# A minibinder against a RAMA domain-containing protein

A tyrosine on one of the target's helices marked this site, with a hydrophobic surface beside it and the edge of a strand nearby. The target was a RAMA domain-containing protein from Bradyrhizobium, and the binder had 65 residues, with a short strand and two helices. Every structure and effect described here came from computational prediction, and none was measured.

Target sequence: MSNSITFNVTDPVLAMQVAELIARYEGKSTAPKAEQQPTEGNKPLVGITNGRRVEIPHGEQLWHNYLGTDLHATVENGMIRFEDKIYDSPSKAALVAGLTVNKSCNTPNGYKWWNVKRDGKWIPIEKLAE

Starting binder: QYFAYKALLKLPKKKGGTLTKKEVDDLLDDLFDLIYDFNGQMSDEDMRFYNQVARFIKKNYLKPQ

Here is the predicted structure of the unmutated complex.
């Protein structure tokens, strides 16, 4: 008799981190990070993608055309505002935005999904990586 | 050359989880980011792993309706 199910993972550290993430939600004792109010100020969004640092200034517009619909978000004090809510990761914001157009939207990589305007062109935010 | 799996992730089976729909959606977002940040990419194999775990989470951790 098994009260568990097993998934194959390429790395035991990843397995441990996934289990810890799920346990954090299941326990609900971990402070919710996405529900806190933004810290006052003009902090840039800073993230790591492909092992490189990406920084996007506060106030920057993000854009993606998904299935013919233009979706807009804004970098706000280190996070991403889409409509009335703020998200602490580009992938989270991308999923929420994509779901407004397609209920079967799978979470894309937010660093590839969101675009920022540079030199008159919209480029994926991952291209800003140092 | 069967080095594609080096570890096992064990998750408890549950009937009637305690997470709301929003909490499950947030968990799945964090799961995607975790896998992507860990591997530096989201390969087809990574997506299959994500989808398998996501399906399990939706079935076992979401509050009964």
């Amino acid at each position: 008799m098994s009260n568990s199910i097993t998934f194959n993972v390429t790395d035991p550290v990843l397995a441990m981190q996934v289990a810890e993430l799920i346990a954090r939600y299941e326990g609900k004792s971990t402070a919710p990070k996405a529900e806190q109010q933004p810290t006052e100020g003009n902090k840039p969004l800073v993230g790591i993608t492909n092992g490189r640092r990406v920084e996007i200034p506060h106030g920057e517009q993000l854009w993606h055309n998904y299935l013919g619909t233009d979706l807009h978000a804004t970098v706000e004090n280190g996070m991403i505002r889409f409509e009335d809510k703020i998200y602490d990761s580009p992938s989270k914001a991308a999923l929420v935005a994509g779901l407004t157009v397609n209920k079967s939207c799978n979470t894309p990589n937010g660093y590839k999904w969101w675009n920022v305007k540079r030199d008159g062109k919209w480029i994926p935010i991952e291209k800003l990586a140092e | 050359q069967y080095f594609a799996y080096k570890a096992l992730l064990k998750l408890p089976k549950k009937k009637g989880g305690t997470l709301t729909k929003k909490e499950v959606d947030d968990l799945l977002d964090d799961l995607f980011d975790l896998i992507y940040d860990f591997n530096g990419q989201m390969s087809d194999e990574d997506m299959r792993f994500y989808n398998q775990v996501a399906r399990f989470i939706k079935k076992n951790y979401l509050k009964p309706q």

Each candidate was built on the template, the best design up to that point, and compared with it.

## Helix 1 and the loops before it

With Asp29→Asn and Lys58→Glu, predicted affinity rose above the starting design's. In helix 1, Asp29 had only rested against target Lys92, whereas Asn29 hydrogen-bonded to that lysine and to the backbones of target Ile86 and Asp88. An amide can donate hydrogen bonds and carries no charge to repel an aspartate, which may explain the gain, although Glu58 also began to graze target Lys85. Both edits were kept.

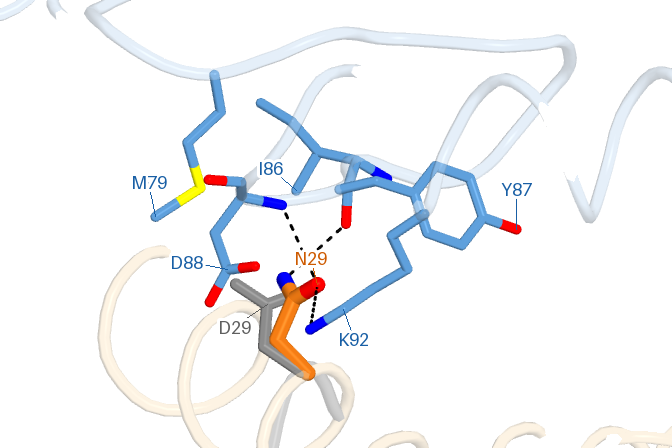
Asp29→Asn near target Ile86, Asp88 and Lys92, with the old side chain gray, the new one orange and target residues blue. Only one of the repeated predictions is pictured each time, with dashes for its possible hydrogen bonds; the discussion ignores those that don't recur across predictions.

The Leu8→Pro, Thr18→Ser variant showed better predicted binding and became the template. Leu8 had lain against target Thr6, which Pro8 only brushed, and Ser18 kept the threonine's hydrogen bond to target Ser29. These loop contacts did not explain the gain.

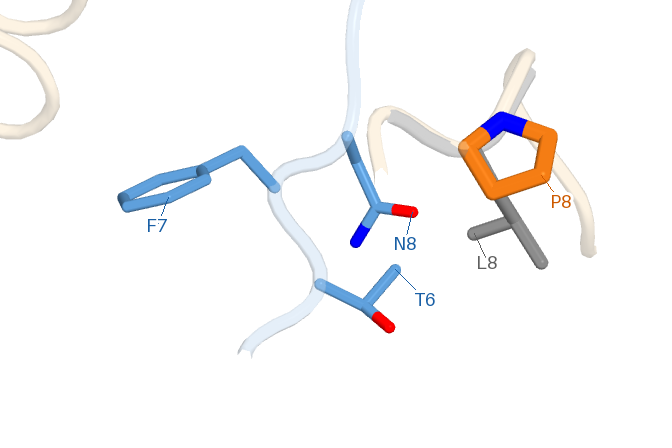
Leu8→Pro beside target Thr6, Phe7 and Asn8.

For Ser18→Thr with Asn29→Asp, the modelled interface bound far worse. The binder shifted, and both positions lost their hydrogen bonds to the target. Since Thr18 had previously reached target Ser29, the loss of the amide seemed the likelier cause.

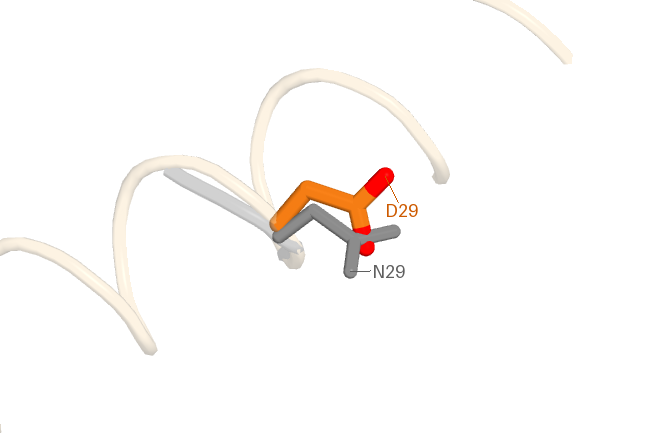
Asn29→Asp, with no target residue near enough to be drawn.

## The strand and the middle of helix 1

Introduced together, Lys10→Gln, Lys13→Leu and Phe32→Asn produced a large loss in predicted binding. Gln10 settled against target Thr6, and Leu13 kept its backbone bond to target Asn3. However, Phe32 had covered target Lys92 and Val96, while Asn32 held no steady contact, and the binder moved. A small polar group probably could not replace the ring.

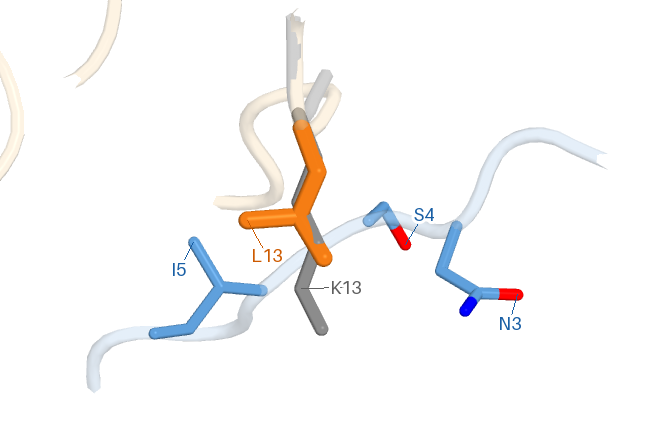
Lys13→Leu beside target Asn3, Ser4 and Ile5.

Phe32→Gln, Leu34→Val and Ser43→Tyr gave a far worse binder by prediction. No reliable complex emerged, so the new contacts were unknown. Ser43 had only skimmed target Leu99, but Leu34 had nestled against target Gln17, Val18 and Leu21. Shortening it while removing the Phe32 ring may have weakened both hydrophobic patches.

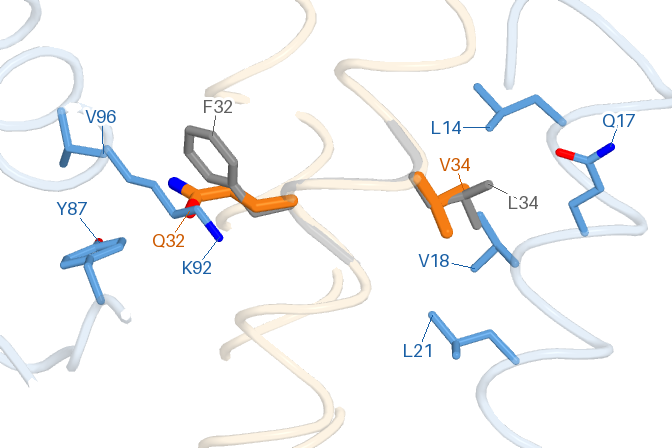
Leu34→Val and Phe32→Gln overlaid on the earlier pose, near target Val18, Leu21, Lys92 and Val96.

Carrying Glu23→Met and Asn29→Tyr, the binder was expected to interact more weakly than the template. Met23 lay closer than the glutamate to target Tyr25 and Ser29, but Tyr29 merely grazed target Asp88 and Lys92. The bulky ring reproduced none of the amide's hydrogen bonds, a plausible source of the loss.

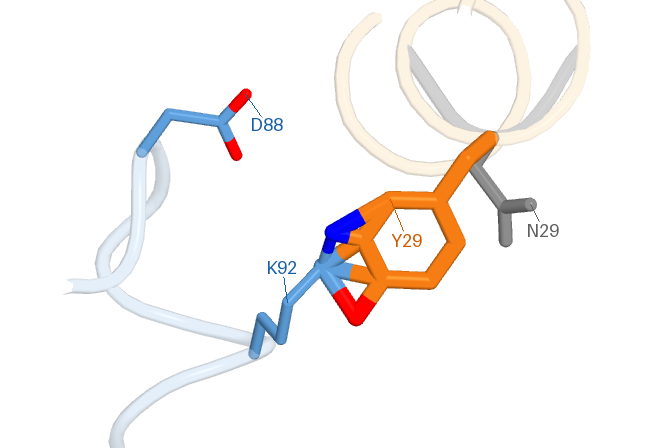
Asn29→Tyr beside target Asp88 and Lys92.

## The strand region and helix 2

With Pro8→Tyr, Asp44→Glu and Tyr50→Ser, affinity probably sank below the template's. Tyr8 leaned on target Thr6 and Asn8, but the binder shifted, and helix 2 lost the contacts of Asp44 with target Lys103 and Tyr50 with target Lys85. Serine was presumably too short to reach that lysine.

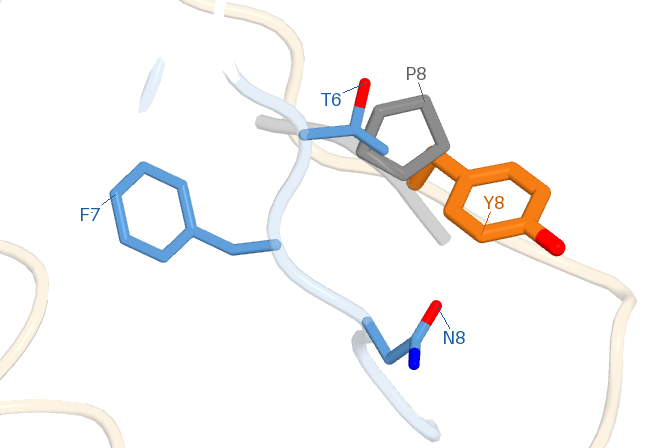
Pro8→Tyr beside target Thr6, Phe7 and Asn8.

The Leu9→Ala, Gln52→Lys, Lys59→Glu variant showed far better predicted binding. Leu9 had paired its backbone with target Phe7 and tucked against target Ala15, Val18 and Ala19, whereas Ala9 made no steady contact. Lys52 touched target Phe7 less than the glutamine had, and position 59 stayed clear of the target. Meanwhile, binder Phe49 gained target Phe7 and Leu14, and binder Phe38 gained target Gln17. Releasing the strand may have let the helices seat better. All three edits entered the template.

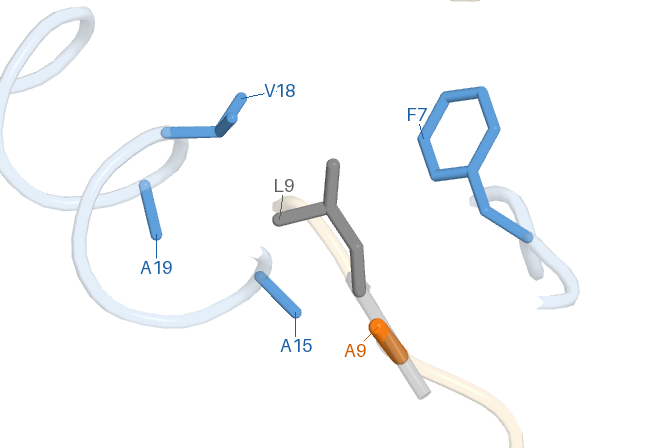
Leu9→Ala near target Phe7, Ala15, Val18 and Ala19.

For Ala9→Leu with Val53→Ile and Glu58→Lys, the computed interface bound far worse. Ile53 still met target Phe7, and Lys58 lost the light touch on target Lys85. Leu9 restored the strand pairing, but the binder shifted and its Asn29 lost the bond to target Ile86. The strand contacts may therefore have competed with those of helix 1.

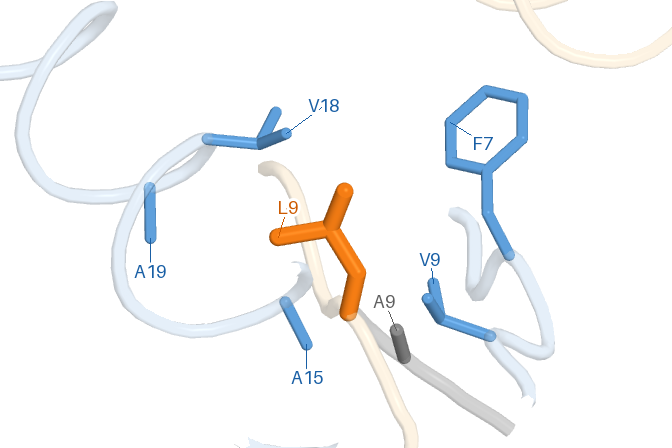
Ala9→Leu among target Phe7, Val9, Ala15, Val18 and Ala19.

## Along the target's tyrosine-bearing helix

In the template, Pro12→Lys and Leu27→Val produced a large predicted loss of binding. Lys12 gained a contact with target Asn3, and Val27 still met target Leu21 and Tyr25, but binder Asp26 lost its backbone bond to that tyrosine. The shorter valine may have fitted less snugly, though the contacts hardly explained so large a drop.

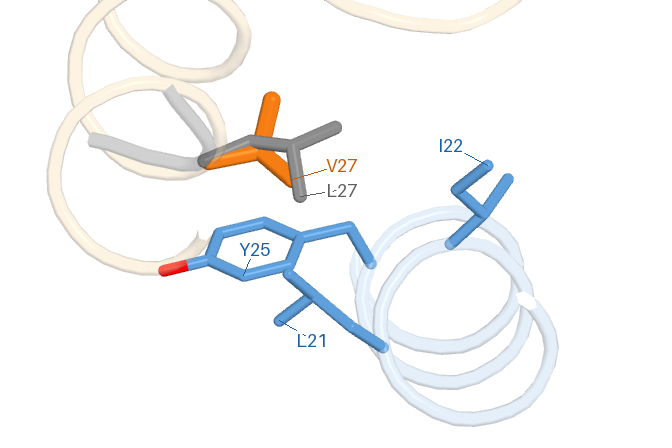
Leu27→Val near target Leu21, Ile22 and Tyr25.

Leu19→Met with Asp33→Ala was predicted to make a far worse binder. Met19 kept the loop's contact with target Tyr25 and added target Glu26. Ala33 gave up a salt bridge to target Lys92, which may have mattered even though binder Asp30 formed one instead.

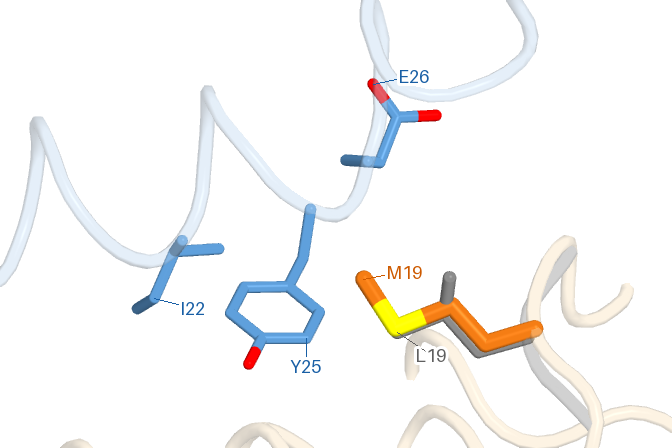
Leu19→Met near target Ile22, Tyr25 and Glu26.

Carrying Glu23→Arg and Asp44→Ile, the binder formed a modelled interaction that roughly matched the template's. Position 23 traded target Ser29 for a hydrogen bond to the backbone of target Tyr25, and position 44 traded target Lys103 for Leu99. Either these positions were tolerant or the effects cancelled, and the template stayed unchanged.

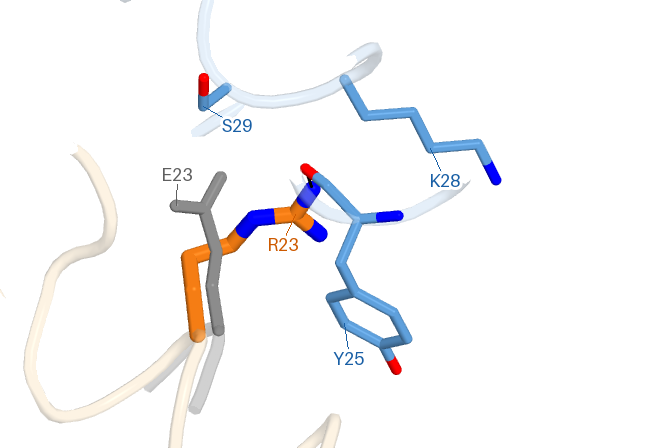
Glu23→Arg near target Tyr25, Lys28 and Ser29.

With Leu11→His and Leu34→Ala, predicted affinity fell far below the template's, and the binder could not be placed reliably. Leu11 had no steady target contact in this template, so suspicion fell on position 34. Alanine, like valine before it, probably covered too little of target Val18 and Leu21.

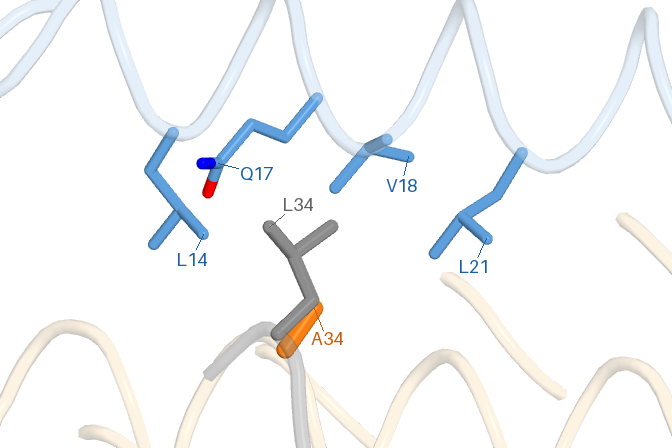
Leu34→Ala near target Leu14, Gln17, Val18 and Leu21.

The Asp26→Leu, Leu31→Ile variant showed poorer computed binding. Leu26 lay against target Tyr25 and Lys33 but lacked the earlier backbone bond to the tyrosine, while Ile31 kept the contact with target Val18. Either edit could have slightly repositioned the helix.

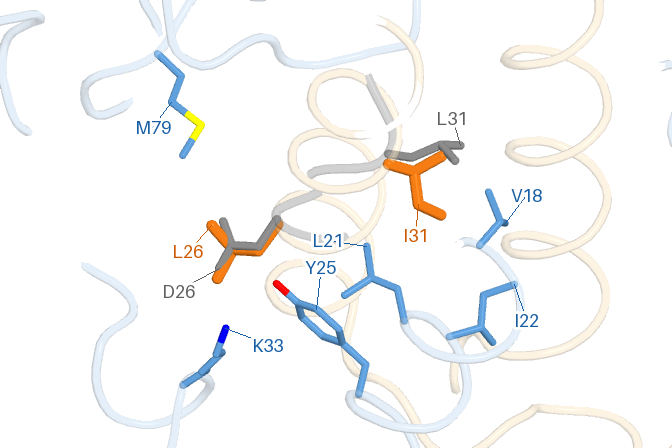
Asp26→Leu and Leu31→Ile near target Val18, Leu21, Tyr25 and Lys33.

## Aromatic contacts of both helices

For Tyr2→Arg, Tyr5→Phe and Phe49→Lys, the interface was predicted to bind far worse. Arg2 newly reached target Asn8, and Phe5 reached target Phe7 and Ile22. Yet Phe49 had sat among target Phe7, Val9, Leu14 and Val18, whereas Lys49 held no steady contact, and the binder shifted. That oily pocket probably could not accommodate a charge.

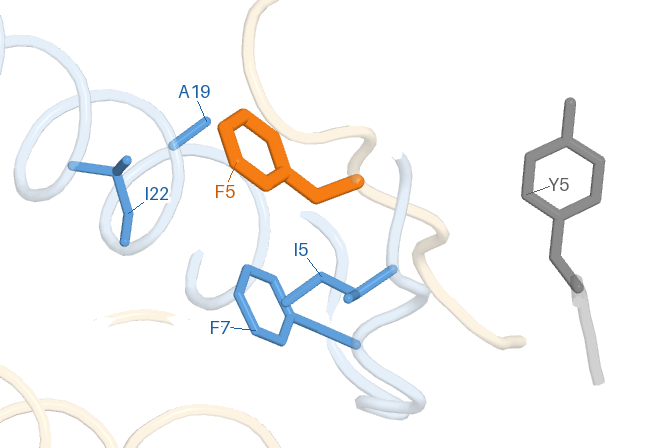
Tyr5→Phe near target Ile5, Phe7, Ala19 and Ile22.

Together, Tyr50→Ile and Phe56→Met produced a large loss in expected binding, with no dependable model of the complex. The rings of helix 2 had rested on target Lys85 and Ile5, respectively, and aliphatic replacements may have lacked their broad, flat surfaces.

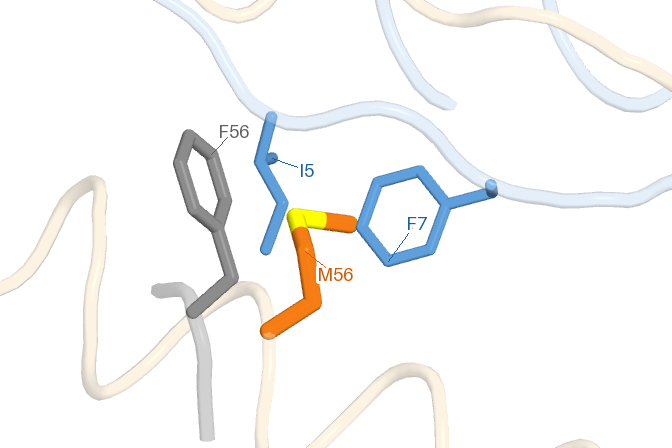
Phe56→Met overlaid on the earlier pose, beside target Ile5 and Phe7.

Leu19→Met with Tyr61→Arg gave a far worse predicted binder. Met19 still met target Tyr25, but Arg61 lost the tyrosine's contacts with target Ile22 and Glu26 and formed no salt bridge. The missing ring was a plausible cause, although Met19 had now appeared in two poor candidates.

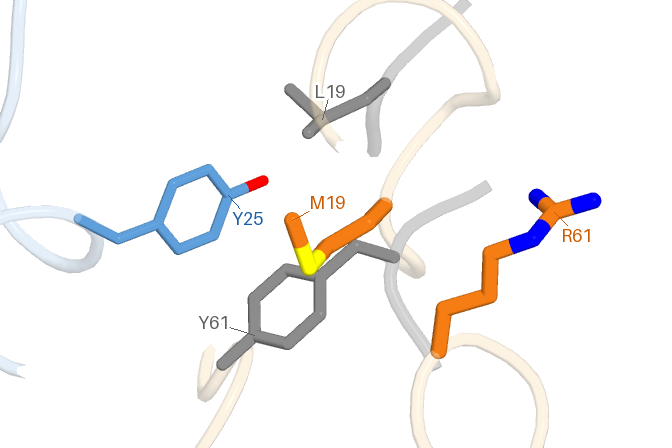
Leu19→Met and Tyr61→Arg, with target Tyr25 drawn.

Carrying Asp26→Phe and Phe32→Glu, the binder had a far weaker predicted interaction, and its position was uncertain. Asp26 had lain against target Tyr25, and Phe32 against target Lys92 and Val96. Like asparagine and glutamine, glutamate probably suited that nonpolar patch poorly, despite the nearby lysine.

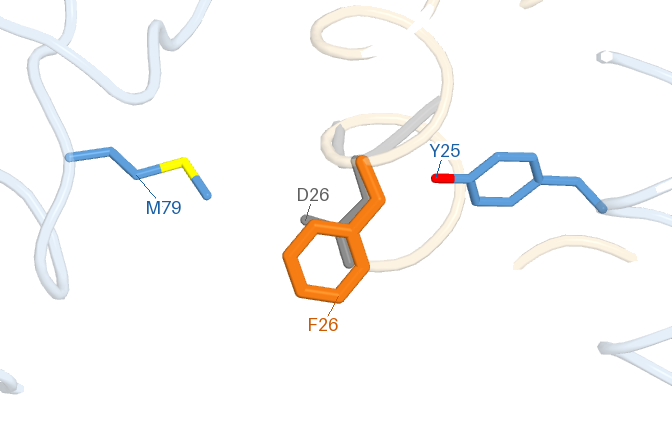
Asp26→Phe overlaid on the earlier pose, near target Tyr25 and Met79.

## What the target asked of a binder

The best design carried Leu8→Pro, Leu9→Ala, Thr18→Ser, Asp29→Asn, Gln52→Lys, Lys58→Glu and Lys59→Glu. It was predicted, with a confidently modelled interface, to bind far better than the starting design.

Final binder: QYFAYKAPAKLPKKKGGSLTKKEVDDLLNDLFDLIYDFNGQMSDEDMRFYNKVARFIEENYLKPQ

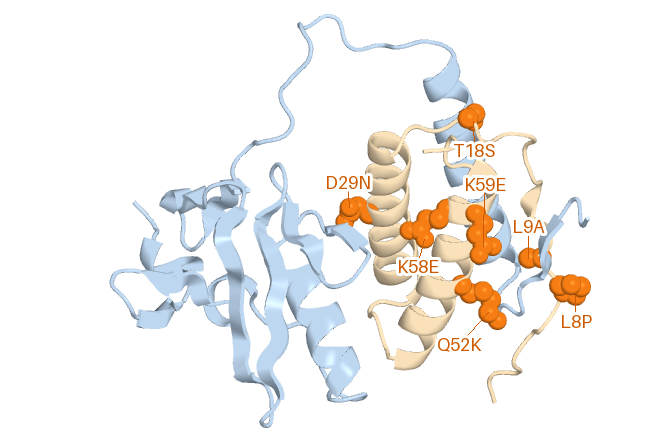
The final complex, with the target pale blue, the binder pale orange and the changed side chains as orange spheres.

Because edits always came in groups, preferences at single positions remained inferences. The predictions favored binder leucines at 27 and 34 against the target helix bearing Val18, Leu21 and Tyr25. They also favored aromatic rings: binder Phe32 over target Lys92 and Val96, binder Phe49 in the pocket by target Phe7, and binder Tyr50, Phe56 and Tyr61 along helix 2. Near target Asp88 and Lys92, they favored an amide at binder position 29 and an acid at 33, with Asp26 retained beside target Tyr25.

The predictions argued against shortening those leucines, replacing the rings, or putting aspartate or tyrosine at binder position 29. They also favored a small residue at binder position 9, where leucine added strand contacts, apparently at the expense of the helices.